Interviewer: The target is a peptidase propeptide and YPEB domain protein from Geobacteraceae: MKPLTEEQAIEIARQAVDGTFSPDELARIEVSLEDNRYVVKFVLALPPLTVGSGFVQVTLDADSGAVLERLRDAD

The starting nanobody, numbered sequentially along its chain, is: EVQLVESGGGLVQAGGSLGLSCSASGLTSIIILSGWYRQAPGKQREFVARIFKSGKTDYADTVKGRFTISRDNAKNTVYLQMNSLKPEDTAVYYCSSLDNRGNEYWGQGTLVTVSS

Structure prediction before any mutation:
């Protein structure tokens, strides 16, 4: 097997969450690889507050990029 | 219903070439990644090649320089050109596609036999 790179996983995740938040809300992207799964977390911060207002997270199969789980935590 | 159908498999002599295709039908979403995998009898399925919507490609080390993946977006078709075939390339070849919603699709496979 040839797992996806971190950059490829982020791009797949970005497309999978397209339209779920405004680009202006995105503060940062956190990514980790555990048990052959990428966990890509889009940390949100709504203007005018810069304190985090939630996140959108997807878990991807590291080999195929298939979305295995979606989570959203809003303040 | 989304269906992927592989074609082009068959018997070929070592050193020969063979072209596979994978046609998609029933799509209601955008394909962002397509790939080819293969499985020989008694072995685990292994990665062969993939192509991203951007056009970037990745290959397994065992096929680099011999196989070429490509895509025709107008036809929703992905191709695998296989050159300099070896008996070790004998397998059932499967295509897969990933859409922009994170859904994965697989074909039923096409058999490639490379005789020595």
């Amino acid at each position: 097997m040839k797992p996806l790179t971190e950059e490829q996983a982020i791009e797949i995740a970005r497309q999978a969450v397209d339209g779920t938040f405004s680009p202006d809300e995105l503060a940062r992207i956190e990514v980790s690889l555990e048990d052959n799964r990428y966990v890509v977390k889009f940390v949100l911060a709504l203007p005018p507050l810069t304190v985090g207002s939630g996140f959108v997270q997807v878990t991807l199969d590291a080999d195929s990029g298939a979305v295995l789980e979606r989570l959203r935590d809003a303040d | 219903e989304v269906q992927l159908v592989e074609s082009g498999g068959g018997l070929v002599q070592a050193g020969g070439s063979l072209g596979l295709s994978c046609s998609a039908s029933g799509l209601t979403s955008i394909i962002i990644l397509s790939g080819w995998y293969r499985q020989a009898p008694g072995k685990q399925r292994e990665f062969v090649a993939r192509i991203f919507k951007s056009g970037k490609t990745d290959y397994a080390d065992t096929v680099k320089g011999r196989f070429t993946i490509s895509r025709d977006n107008a036809k929703n078709t992905v191709y695998l050109q296989m050159n300099s075939l070896k008996p070790e390339d004998t397998a059932v070849y499967y295509c897969s596609s990933l859409d922009n919603r994170g859904n994965e699709y697989w074909g039923q496979g096409t058999l490639v036999t490379v005789s020595s």

Designer: All structures here, and all verdicts on whether binding rises, falls or holds, are computed rather than measured.

Interviewer: Asn100, in the binder's CDR3 loop, only grazes the target's Gln15 and Ala16. Does N100L hurt binding?

Designer: Yes, predicted binding falls sharply, and no reliable complex emerges. A branched, hydrophobic side chain may fit poorly against that target helix.

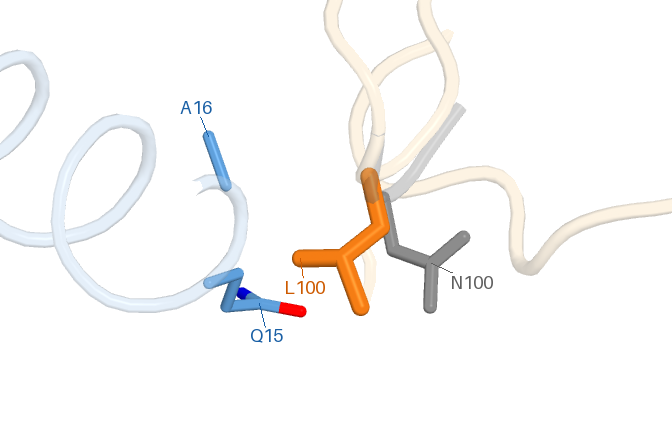
N100L overlaid on the earlier pose near Gln15 and Ala16, with the old side chain gray, the new one orange and target residues blue. Only one of the repeated predictions is pictured each time, with dashes for its possible hydrogen bonds; the description keeps to bonds found in a majority of the models.

Interviewer: Glu104, also in CDR3, rests against the target's Ala66. Suppose we introduce E104D. What happens to binding?

Designer: It is predicted to decrease, and the binder's placement becomes uncertain. Aspartate keeps the charge but is one carbon shorter, so it may offer the alanine less nonpolar surface.

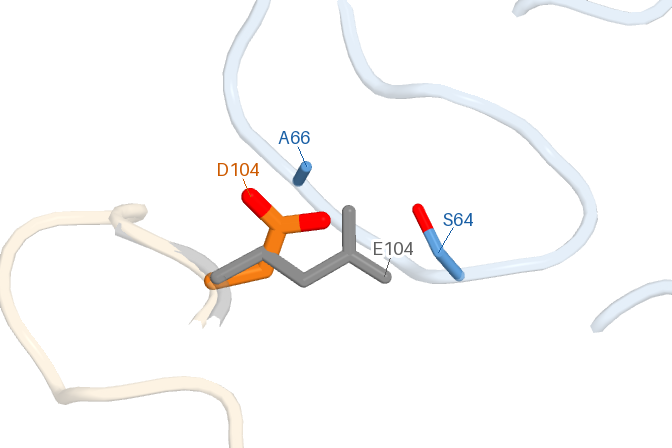
E104D beside the target's Ser64 and Ala66.

Interviewer: In CDR2, Phe52 lies against the target's Leu4 and Gln8, and Tyr59's backbone hydrogen-bonds to the target's Lys2. Tighter or looser after F52Y and Y59G, together with N100Q in CDR3?

Designer: Much looser, the prediction says, with no dependable pose. An added hydroxyl, a more flexible backbone or a longer amide could each be responsible.

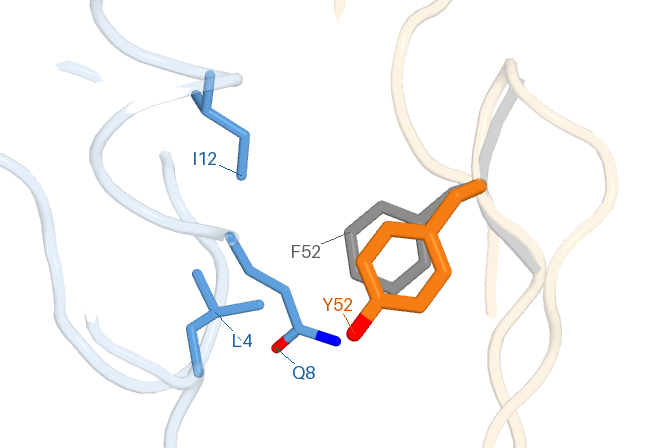
F52Y overlaid on the earlier pose, with the target's Leu4, Gln8 and Ile12.

Interviewer: Back to Glu104, which leans on the target's Ala66. How should E104Q rank against the working design, still our starting sequence?

Designer: Below it in predicted binding. Gln104 only brushes the target's Ser64 and Ala66. Removing the charge while staying polar seems insufficient, and the packing loosens.

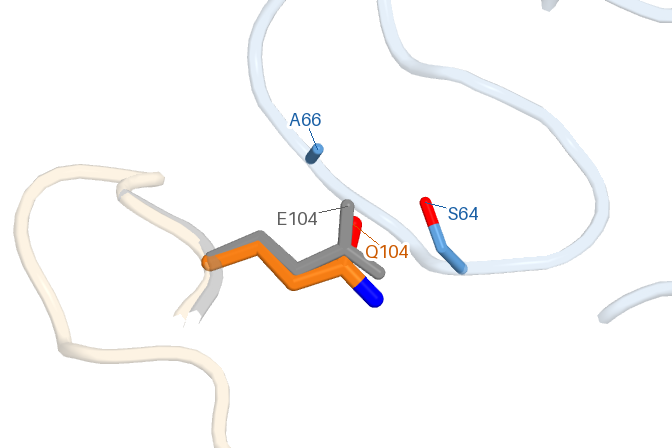
E104Q near the target's Ser64 and Ala66.

Interviewer: Arg50 in CDR2 hydrogen-bonds to the target backbone at Lys2, Pro3 and Asp63, and touches Leu4. In CDR3, Leu98 nestles against the target's Ile12, Gly65 and Ala66, while Gly102 pairs backbone to backbone with its Val67. Does combining R50Y, L98M and G102S hurt?

Designer: Yes, expected binding drops steeply, and the complex cannot be placed convincingly. Tyrosine is unlikely to reproduce arginine's hydrogen bonds, though either CDR3 mutation could contribute too.

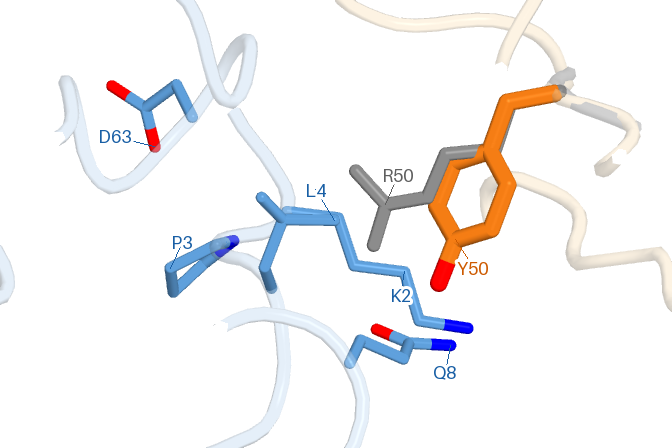
R50Y overlaid on the earlier pose, with the target's Lys2, Pro3, Leu4, Gln8 and Asp63.

Interviewer: Lys56 in CDR2 just skims the target's Gln8. What happens with K56S?

Designer: Predicted binding increases, and this becomes the working design. Ser56 makes no lasting target contact, so the contacts don't explain the gain. Perhaps it helps to shed a long, flexible side chain that contributed little.

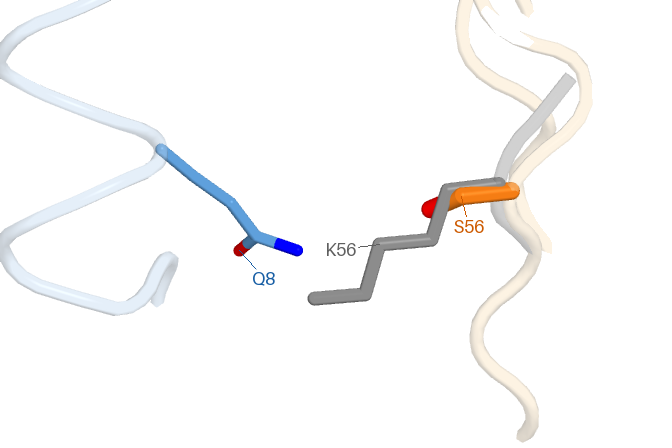
K56S near the target's Gln8.

Interviewer: Take Arg50 alone, with its hydrogen bonds to the target backbone. Tighter or looser after R50H?

Designer: Far looser in the model, with no trustworthy arrangement. Arginine's long side chain ends in a guanidinium group that can donate to several carbonyl oxygens at once. Histidine probably lacks both the reach and the donors.

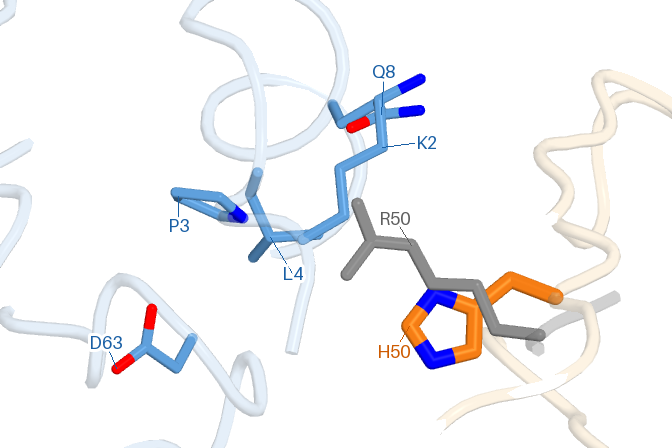
R50H with the target's Lys2, Pro3, Leu4, Gln8 and Asp63.

Interviewer: Lys53 in CDR2 and Asn100 both lightly touch the target's Gln15, with Asn100 also near Ala16, and Tyr59 makes its backbone bond to the target's Lys2. How should a mutant with K53I, Y59W and N100Y rank?

Designer: Far below the working design in predicted binding, with its position unresolved. Bulk at 100 may be unwelcome, as the leucine suggested, but this mutant cannot single out a cause.

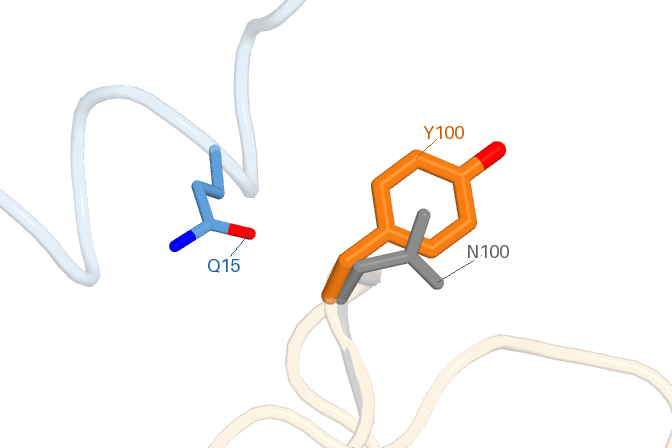
N100Y overlaid on the earlier pose near the target's Gln15.

Interviewer: With Ser56 in place, Glu104 still sits against the target's Ala66. Does E104D hurt in this background?

Designer: Yes, the computed loss is large this time, and again no credible pose appears. The short, charged side chain seems ill suited to the alanine in either background.

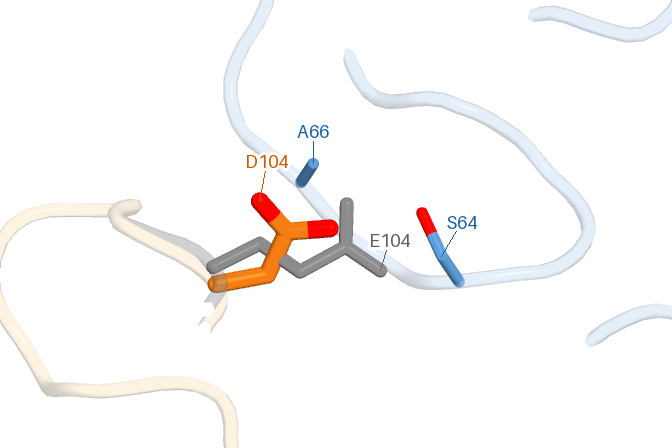
E104D in the Ser56 background, beside the target's Ser64 and Ala66.

Interviewer: Phe52 covers the target's Leu4 and Gln8, Leu98 meets its Ile12, Gly65 and Ala66, and Arg101's backbone in CDR3 hydrogen-bonds to its Arg70. Suppose we introduce F52Y, L98I and R101F.

Designer: Predicted binding decreases greatly, leaving no well-defined complex. Isoleucine branches closer to the backbone than leucine and could spoil the fit, but none of these mutations is isolated.

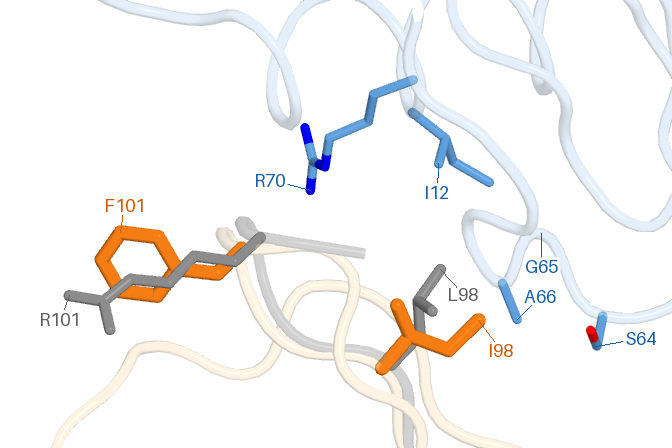
L98I and R101F overlaid on the earlier pose, with the target's Ile12, Ser64, Gly65, Ala66 and Arg70.

Interviewer: Lys53 has only that glancing contact with the target's Gln15. Tighter or looser after K53S?

Designer: Neither, really, according to the prediction. Ser53 has no persistent contact, which suggests the lysine adds little. The working design keeps Lys53.

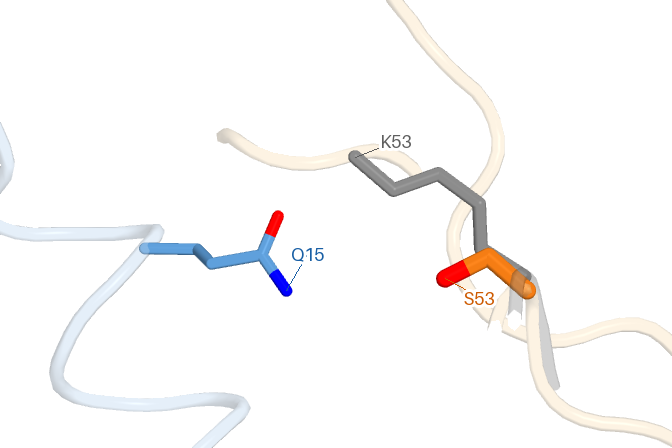
K53S near the target's Gln15.

Interviewer: How should E104L rank, replacing the glutamate that rests on the target's Ala66?

Designer: Above the working design in predicted binding, so it is carried forward with K56S. Leu104 sits against both Ser64 and Ala66 of the target. This patch appears to favor nonpolar surface, which would also explain why aspartate and glutamine fare worse.

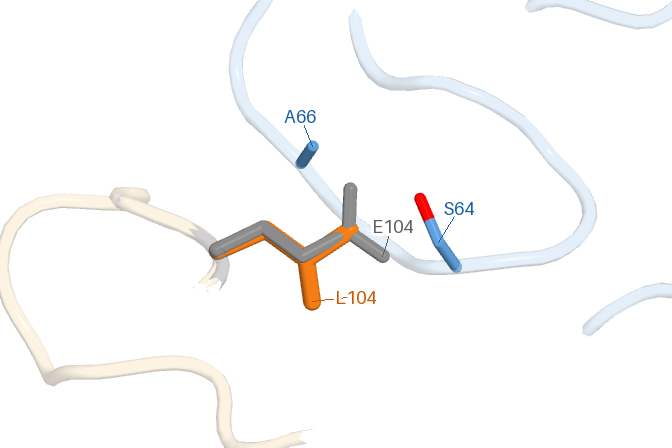
E104L with the target's Ser64 and Ala66.

Interviewer: In this working design, Asn100 shares a backbone hydrogen bond with the target's Ala16. Asp58 in CDR2 touches and salt-bridges the target's Lys2 and hydrogen-bonds to its Gln8, while Phe52 still lies on Leu4 and Gln8. Do F52E, D58R and N100S together hurt?

Designer: Yes, severely in the prediction, and no pose is convincing. Glu52 would put charge against a leucine, and Arg58 could turn attraction to Lys2 into repulsion. Both are plausible causes, though neither is tested alone.

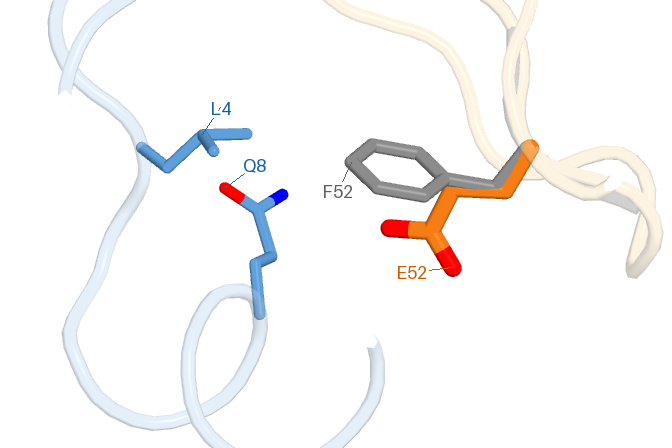
F52E overlaid on the earlier pose, with the target's Leu4 and Gln8.

Interviewer: Ser29 and Ile30 in CDR1 have no regular contact with the target, while Asn100 has that backbone bond to its Ala16. What happens with S29F, I30P and N100S?

Designer: Binding is predicted to increase, and all three join the working design. Ser100 keeps the backbone bond, and neither Phe29 nor Pro30 steadily touches the target, so the contacts leave the gain unexplained. Proline might stiffen the loop, but no one mutation earns the credit. Serine at 100 does look tolerable, which points to the CDR2 mutations in the previous mutant.

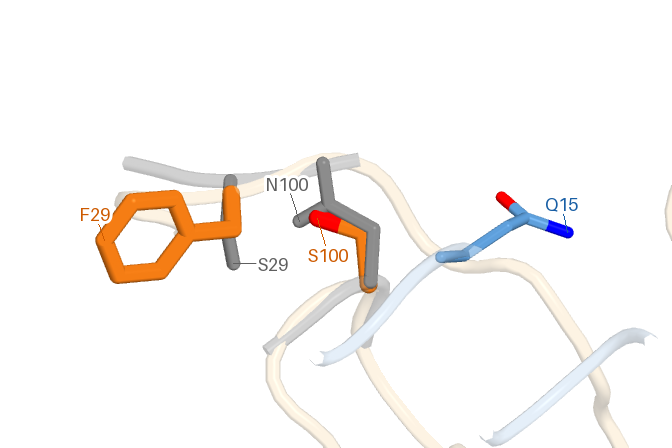
N100S and S29F, with the target's Gln15.

Interviewer: Arg50 retains its bonds to the target backbone, Tyr59 now only grazes the target's Lys2, and Ser100 bonds to its Ala16. Tighter or looser after R50F, Y59L and S100I?

Designer: Much looser by prediction, without a settled pose. Phenylalanine's side chain cannot donate hydrogen bonds, and isoleucine may crowd position 100, although the effects can't be separated.

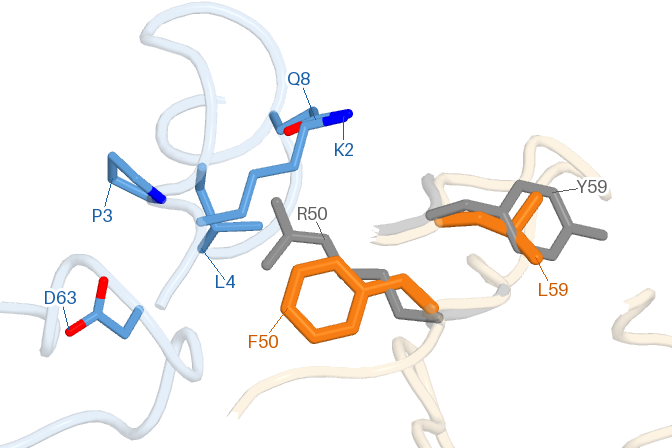
R50F and Y59L overlaid on the earlier pose, with the target's Lys2, Pro3, Leu4, Gln8 and Asp63.

Interviewer: How should S100W alone rank, given serine's backbone bond to the target's Ala16?

Designer: Far below the working design in modelled binding. Trp100 hydrogen-bonds to the backbone of the target's Gln15 and presses against Gln15 and Asp18, but the Ala16 bond is gone. The large ring probably displaces the loop, and its new contacts don't compensate.

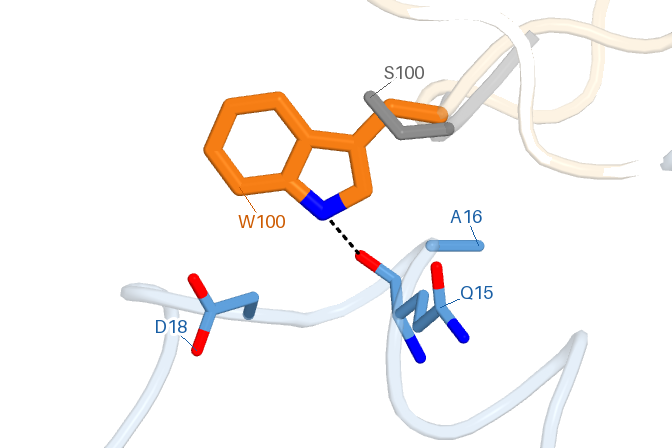
S100W with the target's Gln15, Ala16 and Asp18.

Interviewer: Arg50 bridges the target backbone at Lys2, Pro3 and Asp63 and contacts Leu4. Does R50D hurt?

Designer: Yes, the predicted loss is large. The binder adopts a different pose, in which Asp50 forms a salt bridge with the target's Arg14. A carboxylate would repel the carbonyl oxygens that arginine likely engages, which may explain the move.

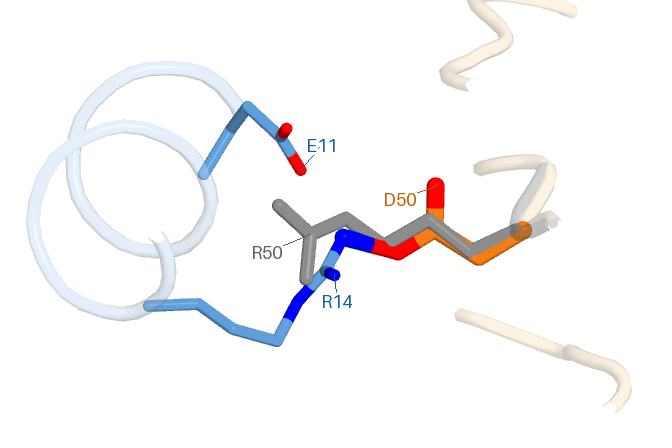
R50D, with the old binder overlaid on the new pose, near the target's Glu11 and Arg14.

Interviewer: Which design comes out best overall?

Designer: The one carrying S29F, I30P, K56S, N100S and E104L. It is predicted to bind far better than the start, with a confidently modelled interface. Its sequence is: EVQLVESGGGLVQAGGSLGLSCSASGLTFPIILSGWYRQAPGKQREFVARIFKSGSTDYADTVKGRFTISRDNAKNTVYLQMNSLKPEDTAVYYCSSLDSRGNLYWGQGTLVTVSS

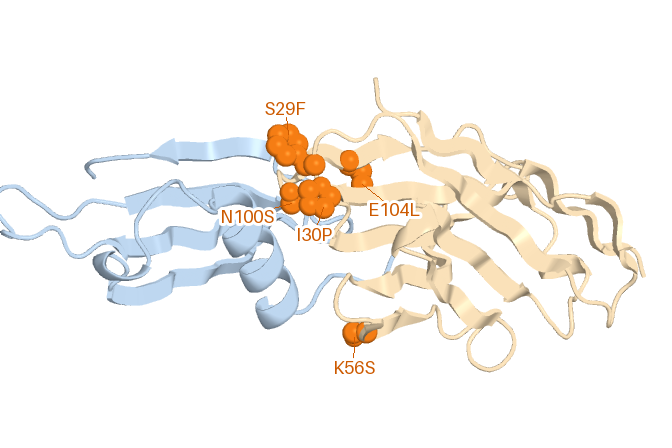
The final complex, with the target pale blue, the binder pale orange and side chains that differ from the start as orange spheres.

Interviewer: What does this target want from a binder?

Designer: The predictions favor arginine at binder position 50, tying together the target backbone at Lys2, Pro3 and Asp63. Every mutant that replaces it fares far worse.

They also favor hydrophobic packing. The binder's Tyr37 and Phe47 cover the target's Met1, Phe52 its Leu4, Ile32 and Leu98 its Ile12, and Leu104 its Ser64 and Ala66. Binder Asp58 supplies a polar partner for the target's Lys2 and Gln8. Of these, only position 104 is varied alone, so the others rest mainly on modelled contacts.

In CDR3, the backbone at positions 100, 101 and 102 bonds to the target's Ala16, Arg70 and Val67, respectively, and a small polar side chain suits 100. At the binder's periphery, serine is favored over lysine at 56 and is neutral at 53. The predictions argue against replacing Arg50, putting bulky hydrophobic residues at 100, or using aspartate or glutamine at 104.